# Side-chain edits in a nanobody against a Paraburkholderia DUF2846 protein

The site on this DUF2846 domain-containing protein from Paraburkholderia mixes aromatic and aliphatic side chains with charges of both signs. A binder has to cover the nonpolar groups while leaving nearby polar ones with either a partner or access to water. All structures and binding outcomes here come from computation rather than experiment.

Target sequence: MAVATISVAACGATPAERVPFRAVPAERIVKAGYTEPGGGKIAVDVRRERTDNVVVRFRDVLVYVDGERVTDLMNGEYVVFFLSPGVHRLAVSTQFDPVRELQFLVTADPRYTNRASVTFKPDHRVELRRVAQ

Starting nanobody: QVQLQESGGGLVQAGGSLRLSCAASERLSSSSTSGWFRQAPGREREFLAQIKWSGDDAYYAESVKDRTTISRDNAKNTVYLEMNNLNADDTGIYFCAAHDKERSDSYKPQSYWGQGTQVTVSS

Folding the sequences together gives this model.
């Protein structure tokens, strides 16, 4: 049970738990300025939930901030953006899905998390949702 | 404006094979992905296969993987779908689609779709 999950380099999955989310490699960040901390910016975590569904698991999820493509997310990956407080446009698409946009308030207010989740609906459409605290 | 043109559809006997082509009107980059879908009347569009324009990364829907091949010819800007051992459930309109990451730096077109080509499998 646990043996497969403790081998992070082998990327094995536990029977009851998923392989841990993996950070997007730096070489896939294609726009500067979105992943560097500092200047009053707030961390915003965007992660793509792992699935075994072959129809969608091998799609690239393209990730946009304020109209610019910053990176993509593979199955089970996450990226942390550092964004100024205020409303931003977070969006995703795939090779075969139109853009799905979320107006996302980036805030230090502890009543809210600065996290979004990317999933796929049963009809295989991509979805981007803010995660509740 | 990338336009996609499917060809190769038509009437096929059960147990036979099809070979569809999808020509792109403009060169797609090596970071592009093409795919094939199909749709029978009254049913949702079904993913069949996808291929990247670089490397050997091809992926198939489980229901067709053992009898289906997607391939590409970069010099002709063309992607192909071959499917063997056809049956009546394979009848439908077959669409190709393409996406070029280099053309997706803004919200402008994410994907290009052909008009489709009819495949009808007779018993």
């Amino acid at each position: 049970m646990a043996v497969a999950t403790i081998s992070v380099a082998a990327c094995g999955a536990t029977p009851a738990e998923r392989v841990p989310f993996r950070a997007v490699p730096a070489e896939r960040i294609v726009k500067a300025g979105y992943t560097e901390p500092g200047g009053g910016k707030i961390a915003v975590d965007v992660r793509r939930e792992r699935t075994d569904n072959v129809v969608v698991r091998f799609r690239d999820v393209l990730v946009y901030v304020d109209g610019e493509r910053v990176t993509d997310l593979m199955n089970g990956e996450y990226v942390v953006f550092f964004l100024s407080p205020g409303v931003h446009r977070l969006a995703v698409s795939t090779q075969f899905d139109p853009v799905r946009e979320l107006q996302f308030l980036v805030t230090a207010d502890p009543r809210y998390t600065n996290r979004a989740s990317v999933t796929f609906k049963p009809d295989h459409r991509v979805e981007l949702r803010r995660v509740a605290q | 404006q990338v336009q996609l043109q499917e060809s190769g559809g038509g009437l096929v006997q059960a147990g036979g094979s099809l070979r569809l082509s999808c020509a792109a009107s403009e060169r797609l980059s090596s970071s592009s992905t093409s795919g094939w879908f199909r749709q029978a009347p009254g049913r949702e569009r079904e993913f069949l296969a996808q291929i990247k324009w670089s490397g050997d990364d091809a992926y198939y829907a489980e229901s067709v993987k053992d009898r289906t091949t997607i391939s590409r010819d970069n010099a002709k800007n063309t992607v192909y779908l071959e499917m063997n051992n056809l049956n009546a459930d394979d009848t439908g309109i077959y669409f190709c689609a393409a996406h070029d990451k280099e053309r997706s730096d803004s919200y402008k077109p994410q994907s290009y779709w052909g008009q489709g080509t009819q495949v009808t499998v007779s018993s």

Numbering is sequential along each chain, not by an antibody scheme. Every edit is in the binder, and each mutant is built on and compared with the baseline, the best design so far.

Initially, binder Thr33, Phe37, Gln50 and Ala97 gather around target Phe96, in a loop. Binder Phe47 and Tyr59 meet target Val55 and Phe58, both helical, while CDR3 reaches across the target's strands.

## Y59K and S106A

Predicted affinity following Y59K and S106A is lower. In the baseline, CDR2 Tyr59 packs against target Phe58, and CDR3 Ser106 only grazes target Tyr64 and Gly67. The mutant cannot be placed reliably. Trading a ring for a charged chain beside phenylalanine may be costly, but neither edit is isolated.

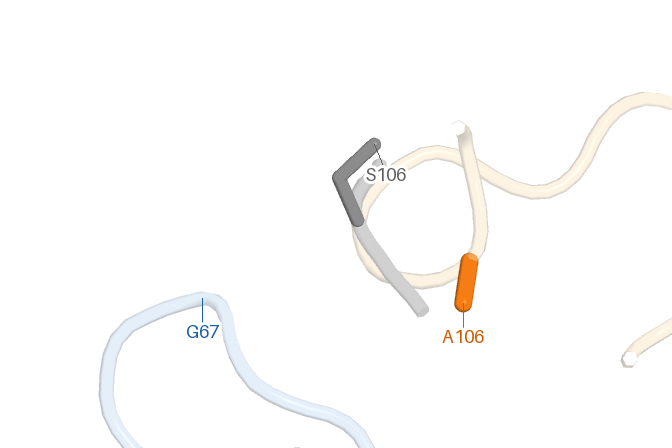
S106A overlaid on the baseline pose near target Gly67, with the old side chain gray, the new one orange and target residues blue. Only one of the repeated predictions is pictured each time, with dashes for its possible hydrogen bonds; only those that persist from model to model count as bonds in the text.

## Y59W and A97G

Y59W with A97G brings a predicted loss in complex formation. Tryptophan enlarges the ring facing target Phe58, while glycine removes the CDR3 methyl group that rests on target Phe96. With no dependable model of the complex, crowding and lost packing both remain possible causes.

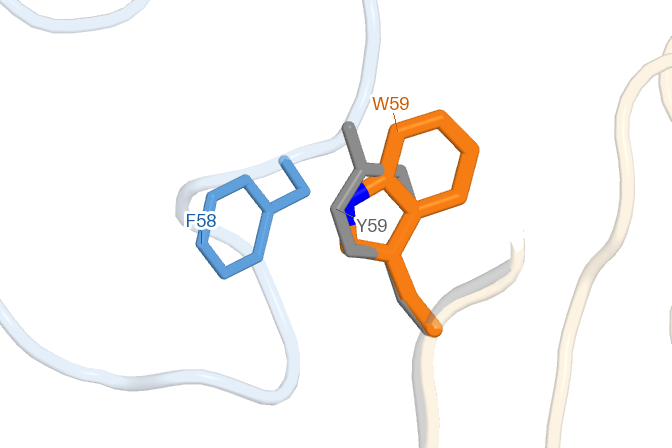
Y59W overlaid on the baseline pose beside target Phe58.

## H99F

As a result of H99F, computed affinity decreases. CDR3 His99 lies against target Leu62 and Gln95. Phenylalanine should suit the leucine but lacks histidine's polar nitrogens. The mutant's position is uncertain, so contacts do not explain the loss in this background.

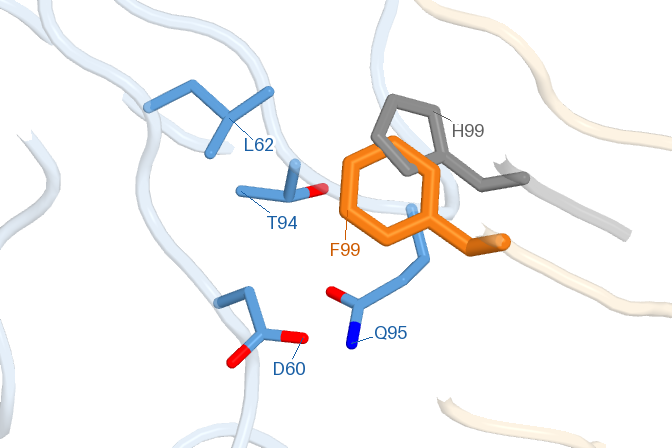
H99F with target Asp60, Leu62, Thr94 and Gln95.

## S34A and G35R

In the S34A/G35R mutant, the modelled interaction weakens. Both CDR1 residues originally just brush target Phe96, and no convincing pose emerges after the edits. Alanine merely removes a hydroxyl, whereas arginine adds bulk and charge where there was no side chain.

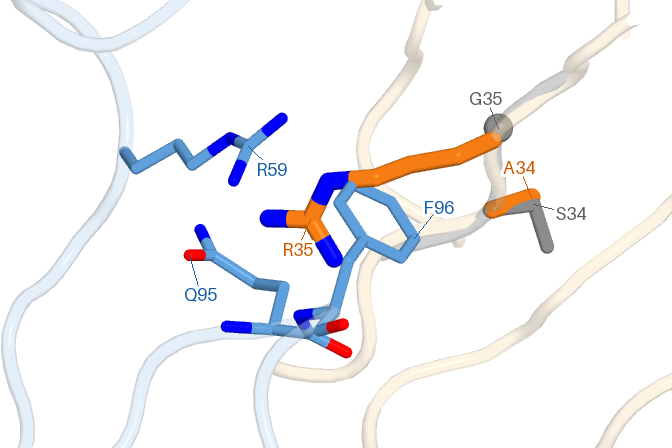
G35R and S34A overlaid on the baseline pose near target Arg59, Gln95 and Phe96.

## S34T and D105S

S34T and D105S make for a worse predicted binder. Threonine adds a branch near target Phe96, and serine gives up the charge behind CDR3 Asp105's salt bridge to target Arg69. The binding mode is unresolved, and either edit could be responsible.

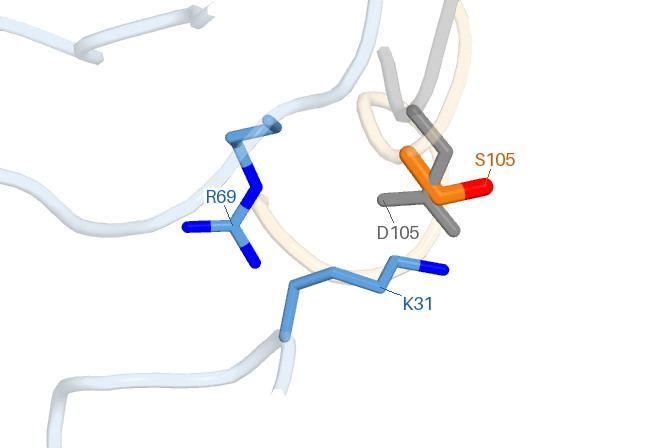
D105S with target Lys31 and Arg69.

## G35R

Relative to the baseline, predicted affinity decreases with G35R alone. The complex is again poorly defined, so this edit is harmful even without S34A. Arginine probably finds too little room near target Phe96, and target Arg59 may repel it.

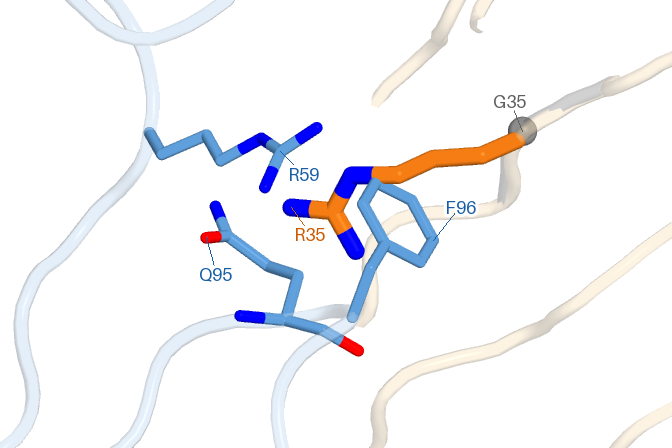
G35R overlaid on the baseline pose near target Arg59, Gln95 and Phe96.

## D105W and Q110N

Computed affinity following D105W and Q110N turns out higher. The salt bridge to target Arg69 gives way to a glancing tryptophan contact. CDR3 Gln110 hydrogen-bonds to target Tyr64 and Ser93 and touches Val99, whereas the shorter Asn110 holds no lasting contact. These losses do not explain the gain, though they suggest the original bonds are dispensable. Both edits enter the baseline.

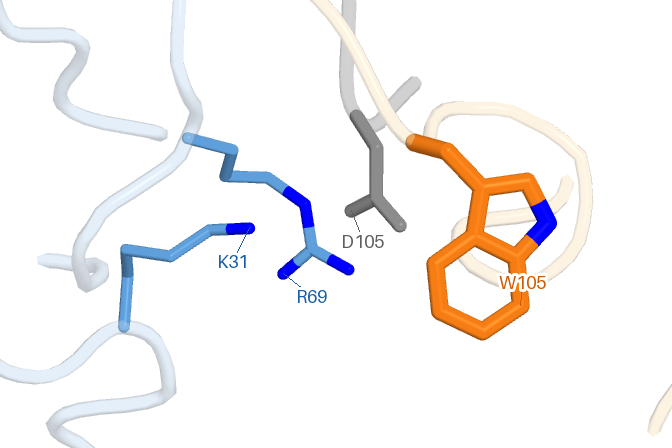
D105W with target Lys31 and Arg69.

## D57R

D57R yields a predicted gain in complex formation. Neither residue at this CDR2 position stays in contact with the target. Elsewhere, binder Lys52 gains a salt bridge to target Asp60 and a hydrogen bond to the Phe58 backbone, and binder Trp105 settles against target Arg69. The effect appears indirect: removing a nearby negative charge may free Lys52 to engage the target. D57R is carried forward.

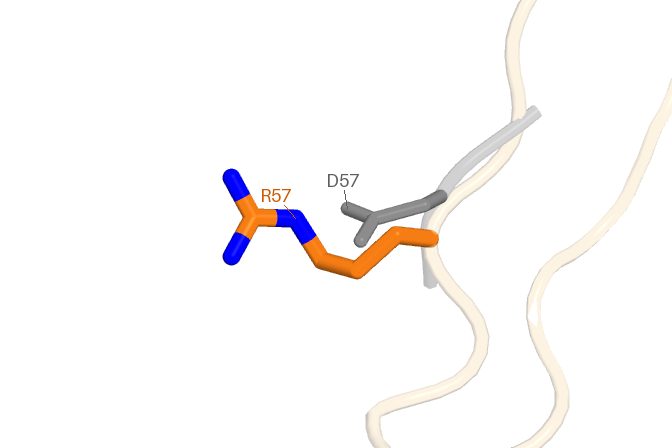
D57R, with no target residue near enough to be drawn.

## S104T and N110Y

As a result of S104T and N110Y, expected affinity falls sharply. In the current baseline, the backbone of CDR3 Ser104 hydrogen-bonds to target Arg69, and binder Asn110 now bonds to target Ser93 and the Asp97 backbone. The mutant has no reliable placement. Tyrosine may be too large for asparagine's polar niche, although branching at 104 could also disturb the loop.

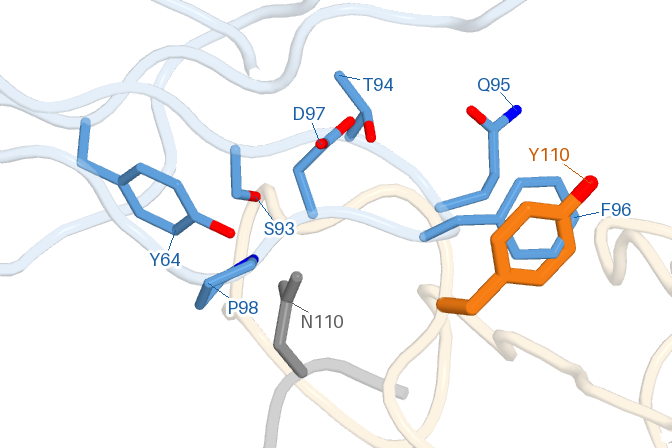
N110Y overlaid on the baseline pose near target Tyr64, Ser93 and Asp97.

## H99F, W105D and N110A

In the H99F/W105D/N110A mutant, the predicted interaction is greatly weakened. Besides changing the ring beside target Leu62 and Gln95, the edits remove the indole lying on target Val30 and Arg69 and the amide bonded to Ser93 and Asp97. No trustworthy complex is obtained, and the loss cannot be divided among them.

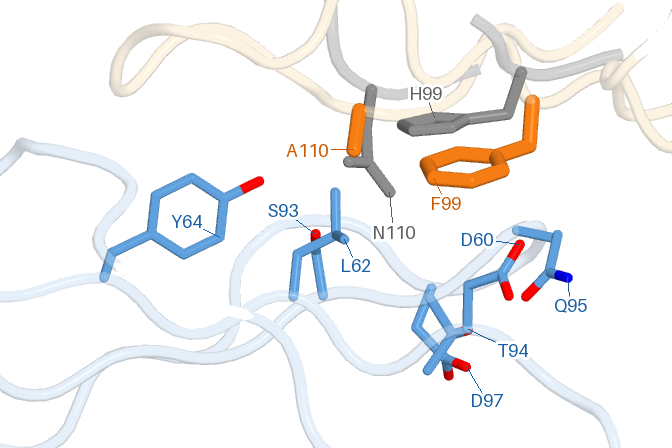
H99F and N110A with target Leu62, Ser93, Gln95 and Asp97.

## S104D and S106T

S104D and S106T make for a better predicted binder. Binder Asp104 keeps the backbone bond to target Arg69 and adds packing and a hydrogen bond with target Tyr64. Thr106, like serine, only skims target Tyr64 and Gly67, and binder Trp105 loses its packing on Arg69. A carboxylate is a good acceptor for a tyrosine hydroxyl, which may explain the gain, though the edits are not separated. Both join the baseline.

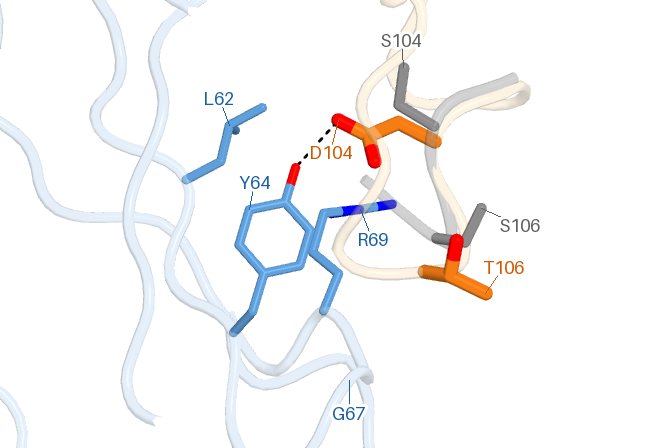
S104D and S106T with target Leu62, Tyr64, Gly67 and Arg69.

## H99F and S111T

Against the updated baseline, computed affinity drops steeply with H99F and S111T. CDR3 Ser111 hydrogen-bonds to the backbone of target Gln95, which binder His99 also touches, so both edits add bulk around the same residue. The resulting pose is too uncertain to show whether they crowd it.

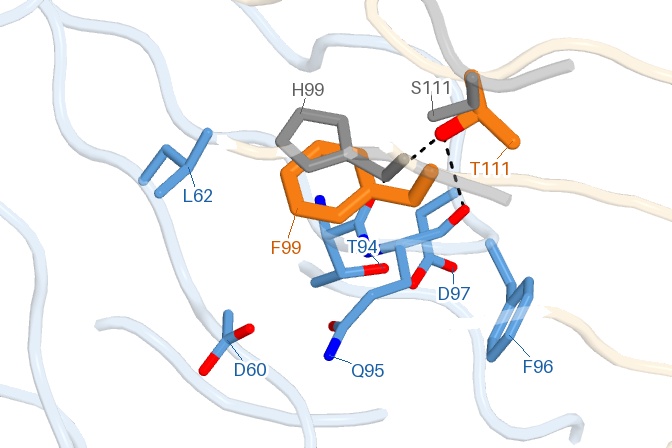
H99F and S111T with target Leu62, Gln95 and Phe96.

## T33F and Y107Q

Predicted affinity following T33F and Y107Q is much lower. In the baseline, CDR1 Thr33 hydrogen-bonds to target Gln95 and packs against it and Phe96, while CDR3 Tyr107 covers target Tyr64 and Gly67. One edit replaces a small hydroxyl-bearing residue with a ring, and the other removes a flat packing surface. Either could explain why no clear binding mode remains.

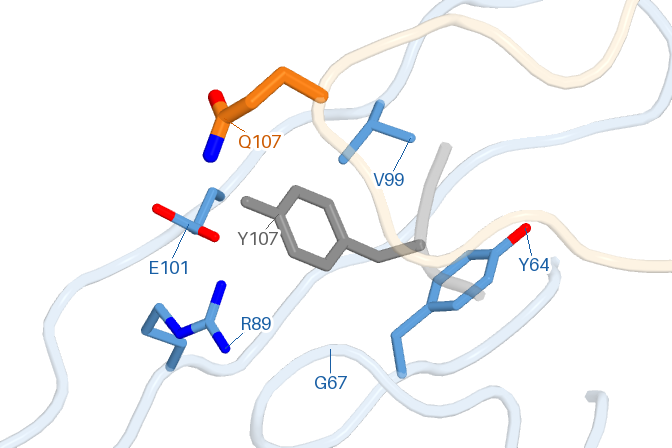
Y107Q overlaid on the baseline pose near target Tyr64, Gly67, Arg89, Val99 and Glu101.

## Y59I and S111T

Y59I with S111T brings a large predicted loss. Binder Ile59 keeps contact with target Phe58 and adds Val54, while Thr111 retains the Gln95 backbone bond and reaches target Phe96. Binder Gln50 gains a hydrogen bond to target Arg59. However, binder Lys52 loses its bond to the Phe58 backbone, and Asp104 no longer packs on target Tyr64. These losses may outweigh the additions, but they do not clearly account for so large a drop.

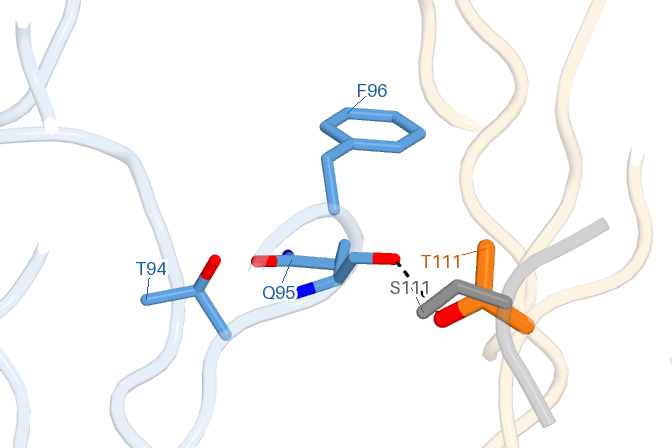
S111T with target Thr94, Gln95 and Phe96.

## H99Q and S111I

As a result of H99Q and S111I, modelled affinity decreases greatly. Glutamine removes the ring that meets target Leu62 and Gln95, and isoleucine puts a larger side chain with no hydroxyl beside the Gln95 backbone. Both are plausible liabilities, but the complex is too ill-defined to distinguish them.

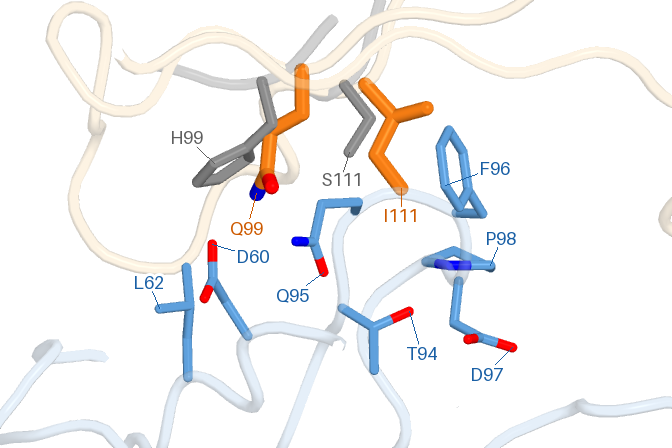
S111I and H99Q with target Leu62, Gln95, Phe96 and Asp97.

## S111T

In the S111T mutant, the predicted interaction is about as strong as before. Threonine preserves the hydrogen bond to the target Gln95 backbone and adds packing on Phe96 without evident benefit. The earlier losses involving S111T therefore point to H99F and Y59I, alone or in combination with it. The baseline keeps serine.

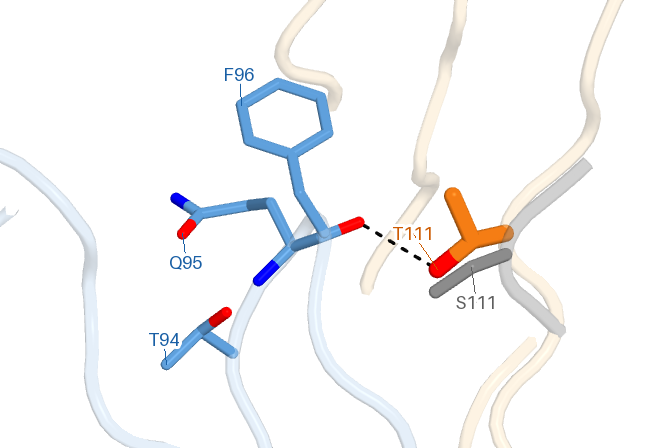
S111T with target Thr94, Gln95 and Phe96.

## Y59I, H99F and K108P

Y59I, H99F and K108P make for a better predicted binder, and all are kept. Binder Ile59 packs against target Val55 and Phe58, and Phe99 retains histidine's partners, Leu62 and Gln95. CDR3 Pro108 grazes target Val99, where lysine had no persistent contact.

The nanobody also shifts. Its Glu44 forms a salt bridge with target Arg125, and its Phe47 and Gln50 engage target Arg59. Meanwhile, binder Thr33 lets go of target Gln95, and Gln50 leaves Phe96. Y59I and H99F previously appear only in weaker mutants, so their value seems to depend on context. Proline may stiffen CDR3 in a shape that accommodates them, but K108P is never tested alone.

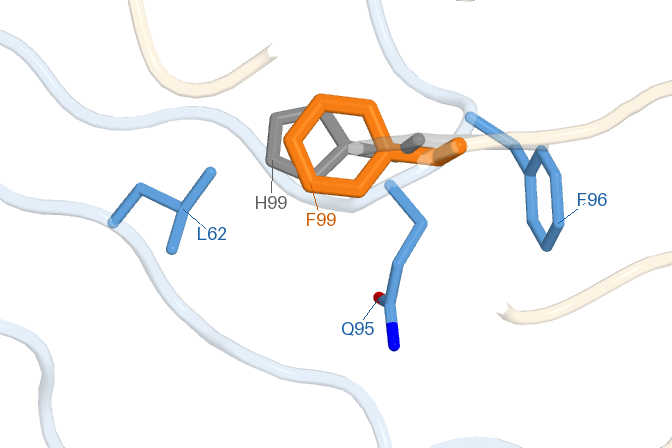
H99F with target Leu62, Gln95 and Phe96.

## Final design

The best design overall carries D57R, Y59I, H99F, S104D, D105W, S106T, K108P and Q110N. It is predicted to bind far better than the start, with a confidently modelled interface.

Final sequence: QVQLQESGGGLVQAGGSLRLSCAASERLSSSSTSGWFRQAPGREREFLAQIKWSGDRAIYAESVKDRTTISRDNAKNTVYLEMNNLNADDTGIYFCAAFDKERDWTYPPNSYWGQGTQVTVSS

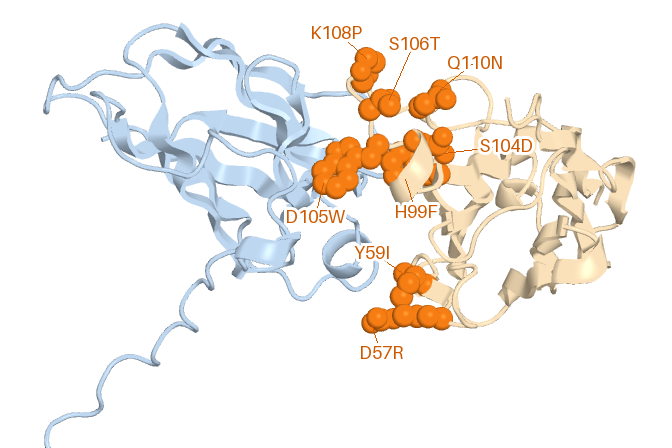
The final complex, with the target pale blue, the binder pale orange and side chains that differ from the start as orange spheres.

## What the target asks of a binder

The predictions favor enclosing target Phe96 with the small binder residues Thr33 and Ala97 and the aromatic Phe37 and Trp113. Nonpolar Phe47 and Ile59 cover the helical patch, and a ring at 99 meets target Leu62 and Gln95, with Ile59 and Phe99 favored only alongside each other and Pro108.

Across the strands, the models favor large aromatics. Binder Trp105 finally spreads over target Val30, Leu62, Tyr64, Arg69, Thr71 and Asp72, while Tyr107 covers Tyr64, Gly67 and Val99 and hydrogen-bonds to Arg89 and Glu101. Polar anchors complete the interface: binder Lys101 with target Asp60 and Asp72, binder Glu44 with target Arg125, binder Gln50 with target Arg59, and a small hydroxyl-bearing residue at 111 with the target Gln95 backbone. Arg57 is favored despite making no direct contact.

The clearest thing to avoid is arginine at binder position 35. On the less certain evidence of combined edits, the predictions also discourage a large ring at 33 or 110, lysine or tryptophan at 59, and removal of the side chain at 97, the ring at 99, 105 or 107, or the hydroxyl at 111.